A binder for the AtuA-like ferredoxin-fold domain-containing protein of Geobacillus faces a mixed surface. The site consists largely of strands on which hydrophobic side chains lie among charged and polar ones, so the binder must cover the former without burying the latter unpartnered.

The target sequence is: MKAKLYDLAHCRAGDKGNTLILSLIPFQEKDYPLLCRAVTPEKVKDHLCDIVKGDIVRYELPNIAALQFVCHHALDGGVTTSLALDPHGKTLSYALLGMEIDISDCV

The starting minibinder, 73 residues long, is: GRSLKDKSYEEIKEAFRELMRQMGRPNARIVVEEDEADFLDKDRRWRRYRAANVYIYDGNEVIIIELPLEELN

Backbone model:
């Protein structure tokens, strides 16, 4: 069974220069392990490849049940492209939240 | 279960210090301030939340991340 991330989580982006951080926070803590299994950095990169250019590294923050996706070379074209992004992360976070994931009950 | 509304600002700071340490930037300074912001919620509508603005100062750069703490209403 598939679901969109916006049914399971909040997301926000922060960026400066070429560094981008996407924070993904499940509505419910019980879904944190599902997000860890389903939302890999490779899938995030594939989903966002038209917007985010560099490699994506995922960091886990279990103490706050959050995933952080960091890209050090996020925005080709630099400052001009970055100025088009929403500084509160709404546009880029909405793009990520449209990602489909497998929500199999076997987990 | 856990949610961000149950976490203190010091716990949020420490989580982001750990992030920066894992990224090889242990000297980054984290500041957390309360704010209000709209977040896309589970009914696909924007809802107002009490929020944490997380400021990450790393050298001459600052990154700001806004986290939803608690729905207002």
């Amino acid at each position: 069974m598939k679901a969109k991330l916006y049914d399971l989580a909040h997301c926000r982006a922060g960026d400066k220069g070429n560094t981008l951080i996407l924070s993904l926070i499940p509505f419910q803590e019980k879904d944190y392990p599902l997000l860890c299994r389903a939302v890999t950095p490779e899938k995030v990169k594939d989903h966002l490849c038209d917007i985010v250019k560099g490699d994506i590294v995922r960091y886990e923050l279990p103490n706050i049940a959050a995933l952080q996706f960091v890209c050090h070379h996020a925005l080709d074209g630099g400052v001009t492209t970055s100025l088009a992004l929403d500084p509160h992360g709404k546009t880029l976070s909405y793009a990520l939240l449209g990602m489909e994931i497998d929500i199999s009950d076997c987990v | 279960g856990r949610s961000l509304k149950d976490k203190s600002y010091e716990e949020i700071k420490e989580a982001f210090r750990e992030l920066m340490r894992q990224m090889g930037r242990p000297n980054a300074r984290i500041v957390v301030e309360e704010d209000e912001a709209d977040f896309l919620d589970k009914d696909r509508r924007w809802r107002r939340y009490r929020a944490a603005n997380v400021y990450i100062y790393d050298g001459n750069e600052v990154i700001i991340i806004e986290l939803p703490l608690e729905e207002l209403n």

All structures and binding outcomes here are computed predictions, not measurements. Each round applies swaps to the best design so far, called the template.

In round 1, the predicted effect of Ser3Ala + Lys42Arg on binding is positive. In a binder loop, Ser3 has no steady contact, whereas alanine grazes target Pro26 and Phe27. On the first strand, Arg42 lies against target Phe27 as lysine did. Either swap could be responsible, and both enter the template.

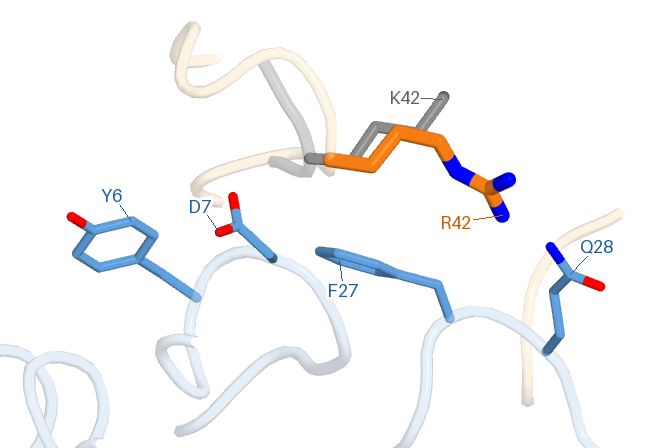
Lys42Arg near target Tyr6, Asp7, Phe27 and Gln28, with the old side chain gray, the new one orange and target residues blue. In every panel, a dashed line is a polar contact in that particular model; the text counts only contacts that most of the models share.

Round 2 assesses Ala3Met + Leu19Ala, whose modelled binding is weaker than the template's. Met3 reaches target His10. On the helix, Leu19 rests against target Tyr59, Leu61 and Gln68, while alanine only brushes Glu60 and Leu61, probably leaving this patch underfilled.

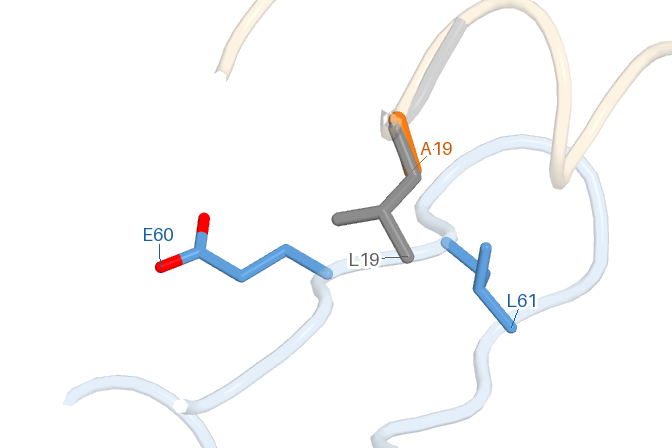
Leu19Ala near target Glu60 and Leu61, with the old binder overlaid on the new pose.

In round 3, Arg42Lys + Glu66Gln produces predicted binding equivalent to the template's and is not kept. Lys42 still meets target Phe27. On the third strand, Gln66 replaces a salt bridge to target Arg12 with a hydrogen bond, suggesting that a neutral partner can suffice.

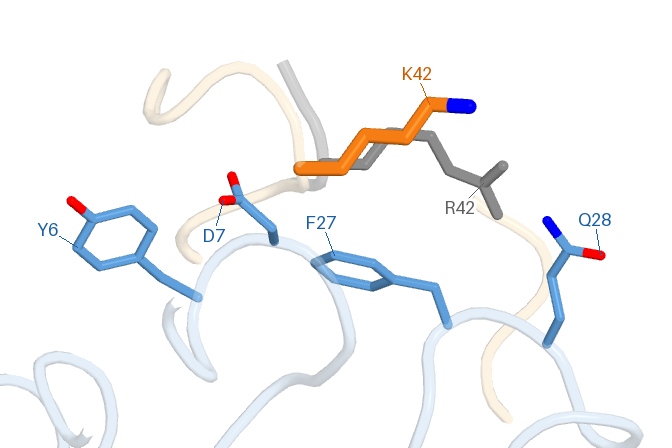
Arg42Lys near target Tyr6, Asp7, Phe27 and Gln28.

The computed effect of Ala3Glu + Phe16Leu in round 4 is negative. Glu3 contacts target Gln28 and hydrogen-bonds to the Glu29 backbone, but binder Lys7 loses its salt bridge to that glutamate. Helix residue 16 gives up target Gln68 and merely skims Ile64. Either loss may matter.

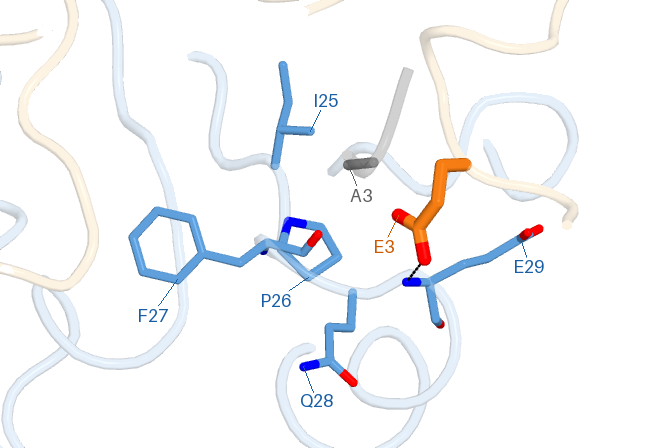
Ala3Glu beside target residues Ile25 through Glu29.

Round 5 tests Leu4Met + Tyr49Asn, and predicted binding is weaker. Loop residue 4 keeps target Ile25 but loses Ile64. On the second strand, Asn49 lacks the tyrosine's contact with target His10, and binder Leu40 loses its backbone hydrogen bond to that histidine. Both swaps appear to reduce packing.

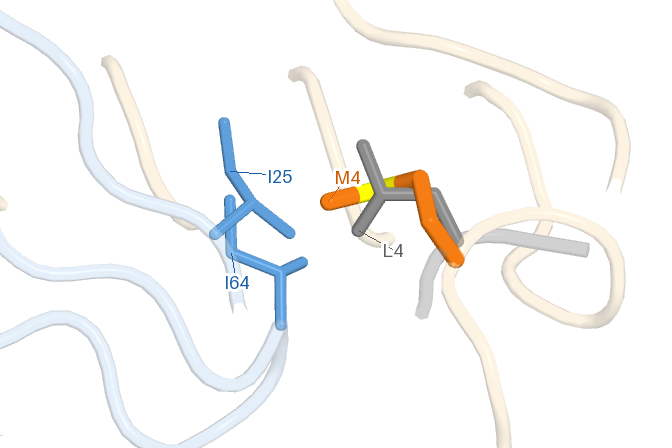
Leu4Met near target Ile25 and Ile64.

In round 6, Phe16Leu + Pro68Leu produces far looser modelled binding. Leu16 retains only glancing contact with target Leu61 and Gln68. On the third strand, Leu68 adds target Arg12 to the proline's His10 contact, while the backbone hydrogen bonds from binder Asp38 and Leu40 to those residues disappear. This round alone cannot apportion the damage.

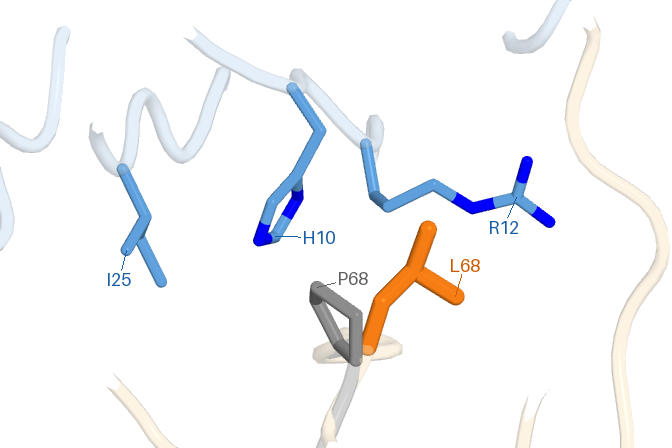
Pro68Leu near target His10, Arg12 and Ile25.

Leu19Val + Arg42Tyr, in round 7, has a negative predicted effect. Tyr42 preserves the contact with target Phe27. Val19 holds target Tyr59 and Leu61 but falls short of Gln68, which, like the alanine result, suggests that this position needs reach.

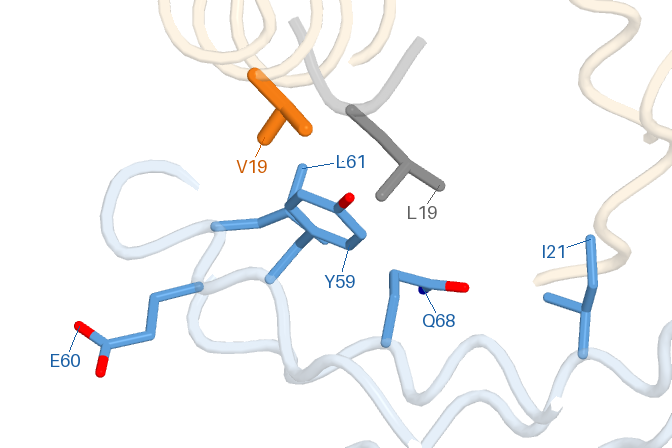
Leu19Val near target Ile21, Tyr59, Leu61 and Gln68.

Round 8 examines Phe16Asn + Asp38Gln, whose computed binding is far weaker. On the first strand, Gln38 keeps the backbone hydrogen bond to target Arg12 and adds a hydrogen bond to Lys90. Asn16 loses target Gln68 and scarcely reaches Leu61. Trading a large ring for a small polar group is the likelier cause.

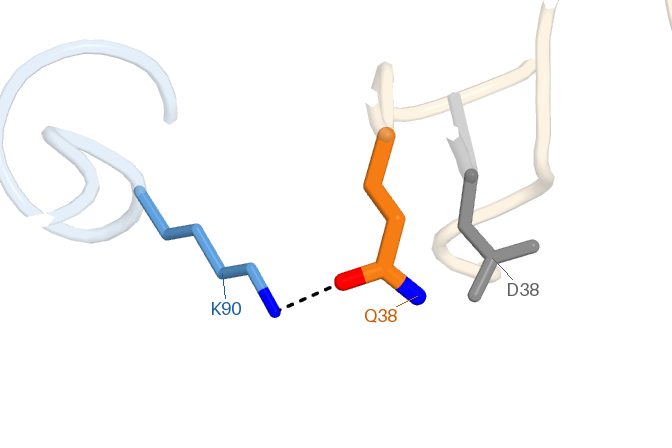
Asp38Gln beside target Lys90.

In round 9, Lys7Leu + Glu66Lys gives looser predicted binding. Loop residue 7 still touches target Ile64 but forfeits its Glu29 salt bridge and its hydrogen bond to the Asn63 backbone. Lys66 sets a positive charge against target Arg12, where glutamate formed a salt bridge. Poorer charge pairing plausibly explains the decline.

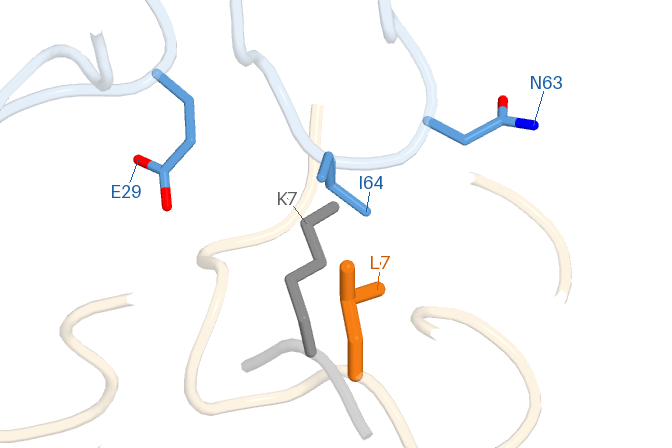
Lys7Leu near target Glu29, Asn63 and Ile64.

The modelled effect of Arg42Val + Pro68Leu in round 10 is neutral, so the template stands. Residue 42 moves from target Phe27 to Tyr6 and Tyr94. Leu68 again meets target His10 and Arg12, and binder Asp38 and Leu40 again lose their backbone hydrogen bonds. Unless valine compensates, these losses are tolerable, pointing to Phe16Leu as the main liability in round 6.

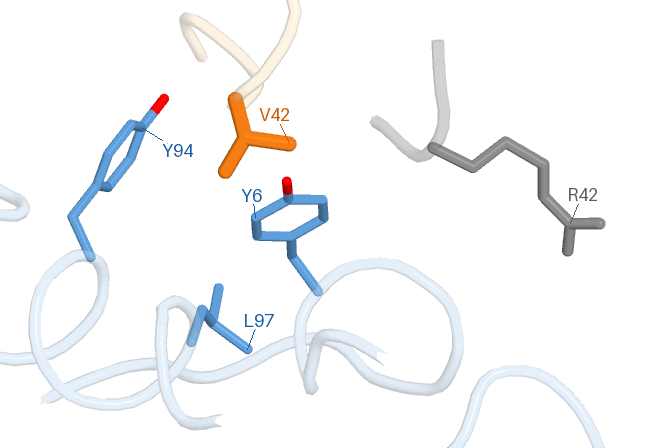
Arg42Val near target Tyr6, Tyr94 and Leu97, with the old binder overlaid on the new pose.

Round 11 assesses Gln22Lys + Ile63Val, and binding is expected to be weaker. Helix residue 22 keeps target Tyr59 and gains a hydrogen bond to the Glu60 backbone. On the third strand, Val63 stays on target Gly14 and Asp15 but exchanges Thr19 and Ile21 for Lys16, perhaps sacrificing useful hydrophobic contact.

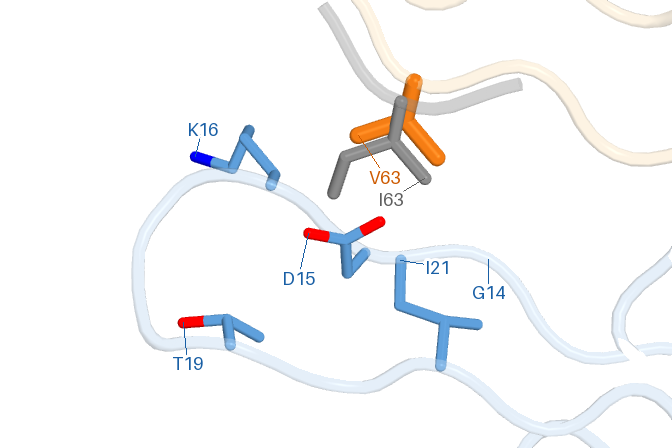
Ile63Val near target Gly14, Asp15, Lys16, Thr19 and Ile21.

In round 12, Leu19Met + Phe39Met produces tighter predicted binding and joins the template. Met19 still meets target Tyr59, Leu61 and Gln68, and Met39, on the first strand, still meets target Arg12. Backbone hydrogen bonding to that arginine passes from binder Asp38 to Glu66. Such similar contacts do not explain the gain.

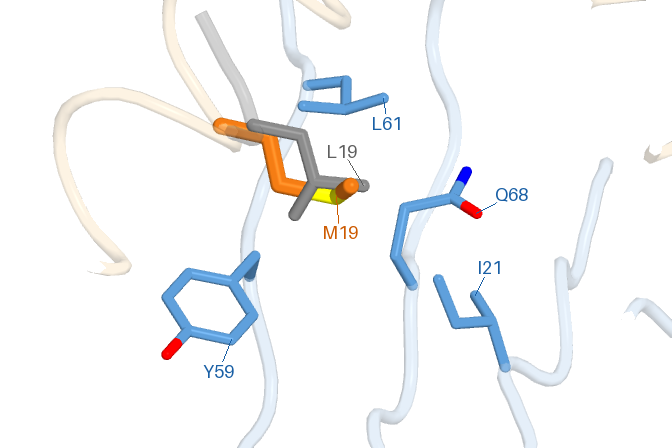
Leu19Met near target Ile21, Tyr59, Leu61 and Gln68.

The computed effect of Gln22Trp + Ile64Gln in round 13 is neutral, and neither swap is kept. Trp22 lies against target Tyr59 as glutamine did, its bulk finding no new partner. Binder residue 64, on the third strand, only grazes target Ala13 and Gly14 in either form.

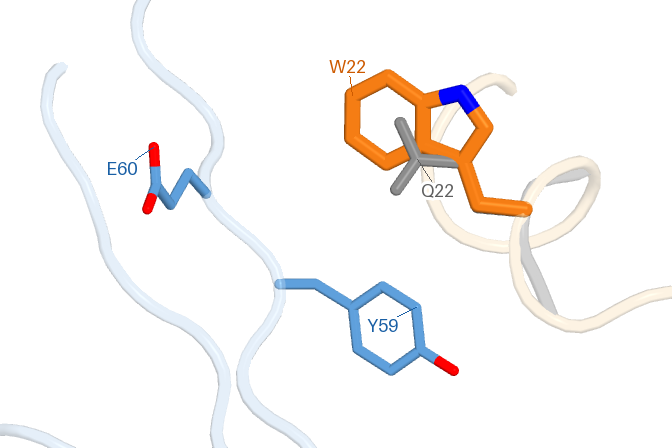
Gln22Trp near target Tyr59 and Glu60.

Round 14 tests Leu40Ile + Pro68Asp, whose predicted binding is far weaker. Asp68 trades target His10 for a salt bridge with Arg12. On the first strand, Ile40 loses both the packing against target Tyr94 and the backbone hydrogen bond to His10. Binder Arg42, Arg44 and Trp46 also lose aromatic partners, suggesting that this whole stretch shifts.

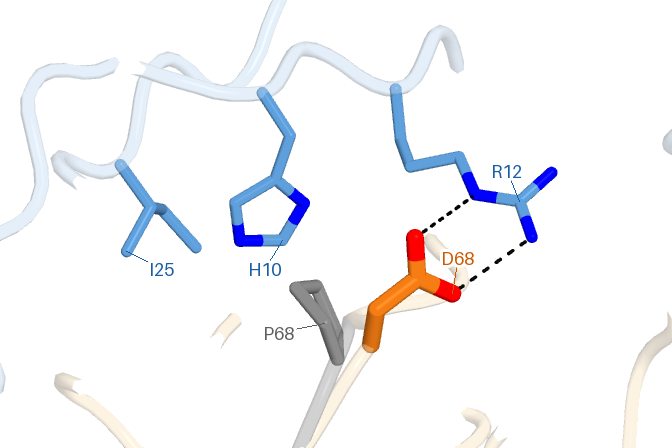
Pro68Asp near target His10, Arg12 and Ile25.

In round 15, Met23Asn + Glu61Ile yields far looser modelled binding. Helix residue 23 keeps target Tyr59 but loses Val70, and binder Ala15, Met19 and Gln22 also shed contacts. On the third strand, Ile61 cannot form the glutamate's salt bridge with target Lys16. Each swap seems to mismatch its surroundings.

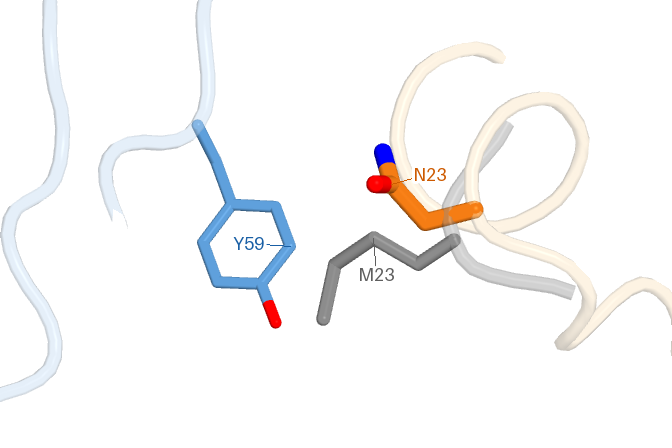
Met23Asn beside target Tyr59, with the old binder overlaid on the new pose.

The predicted effect of Arg2Glu + Met19Phe in round 16 is positive, and both swaps are kept. Phe19 retains target Tyr59, Leu61 and Gln68 and extends to Ile21 and Val70. Where Arg2 only brushed target Phe27, the loop backbone at Glu2 and Ala3 now hydrogen-bonds to that residue's backbone. Fuller packing and a better-anchored loop may both contribute.

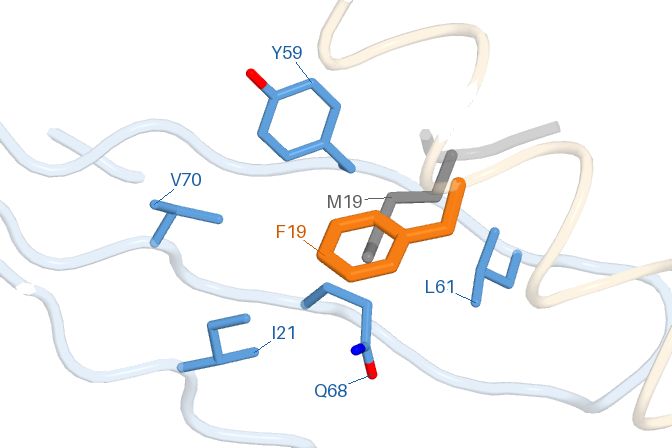
Met19Phe among target Ile21, Tyr59, Leu61, Gln68 and Val70.

The best design overall carries Arg2Glu + Ser3Ala + Leu19Phe + Phe39Met + Lys42Arg and is predicted to bind far better than the starting design.

Its sequence is: GEALKDKSYEEIKEAFREFMRQMGRPNARIVVEEDEADMLDRDRRWRRYRAANVYIYDGNEVIIIELPLEELN

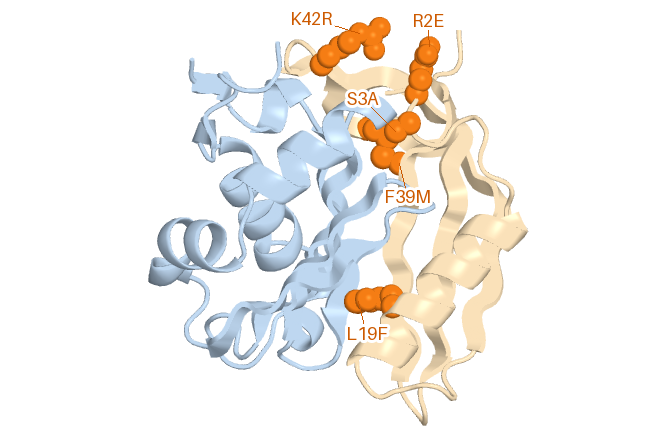
The final complex, with the target pale blue, the binder pale orange and side chains that differ from the start as orange spheres.

Because the swaps come in pairs, the preferences of individual positions remain inferences. The predictions chiefly favor large hydrophobic side chains on the binder's helix: Phe16, Phe19 and Met23 together cover target Ile21, Tyr59, Leu61, Ile64, Gln68 and Val70. Around this patch, they favor keeping the packing of binder Leu4, Leu40, Tyr49 and Ile63, along with Lys7 opposite target Glu29 and Glu61 opposite target Lys16. Binder positions 22, 42 and 64 appear more permissive, and position 66 accepts an acid or an amide facing target Arg12.

The predictions disfavor designs that shrink residue 16 or 19, put a small polar group at 16 or 23, or set a positive residue 66 against target Arg12. A new hydrogen bond or salt bridge is also unlikely to pay if packing is lost along with it.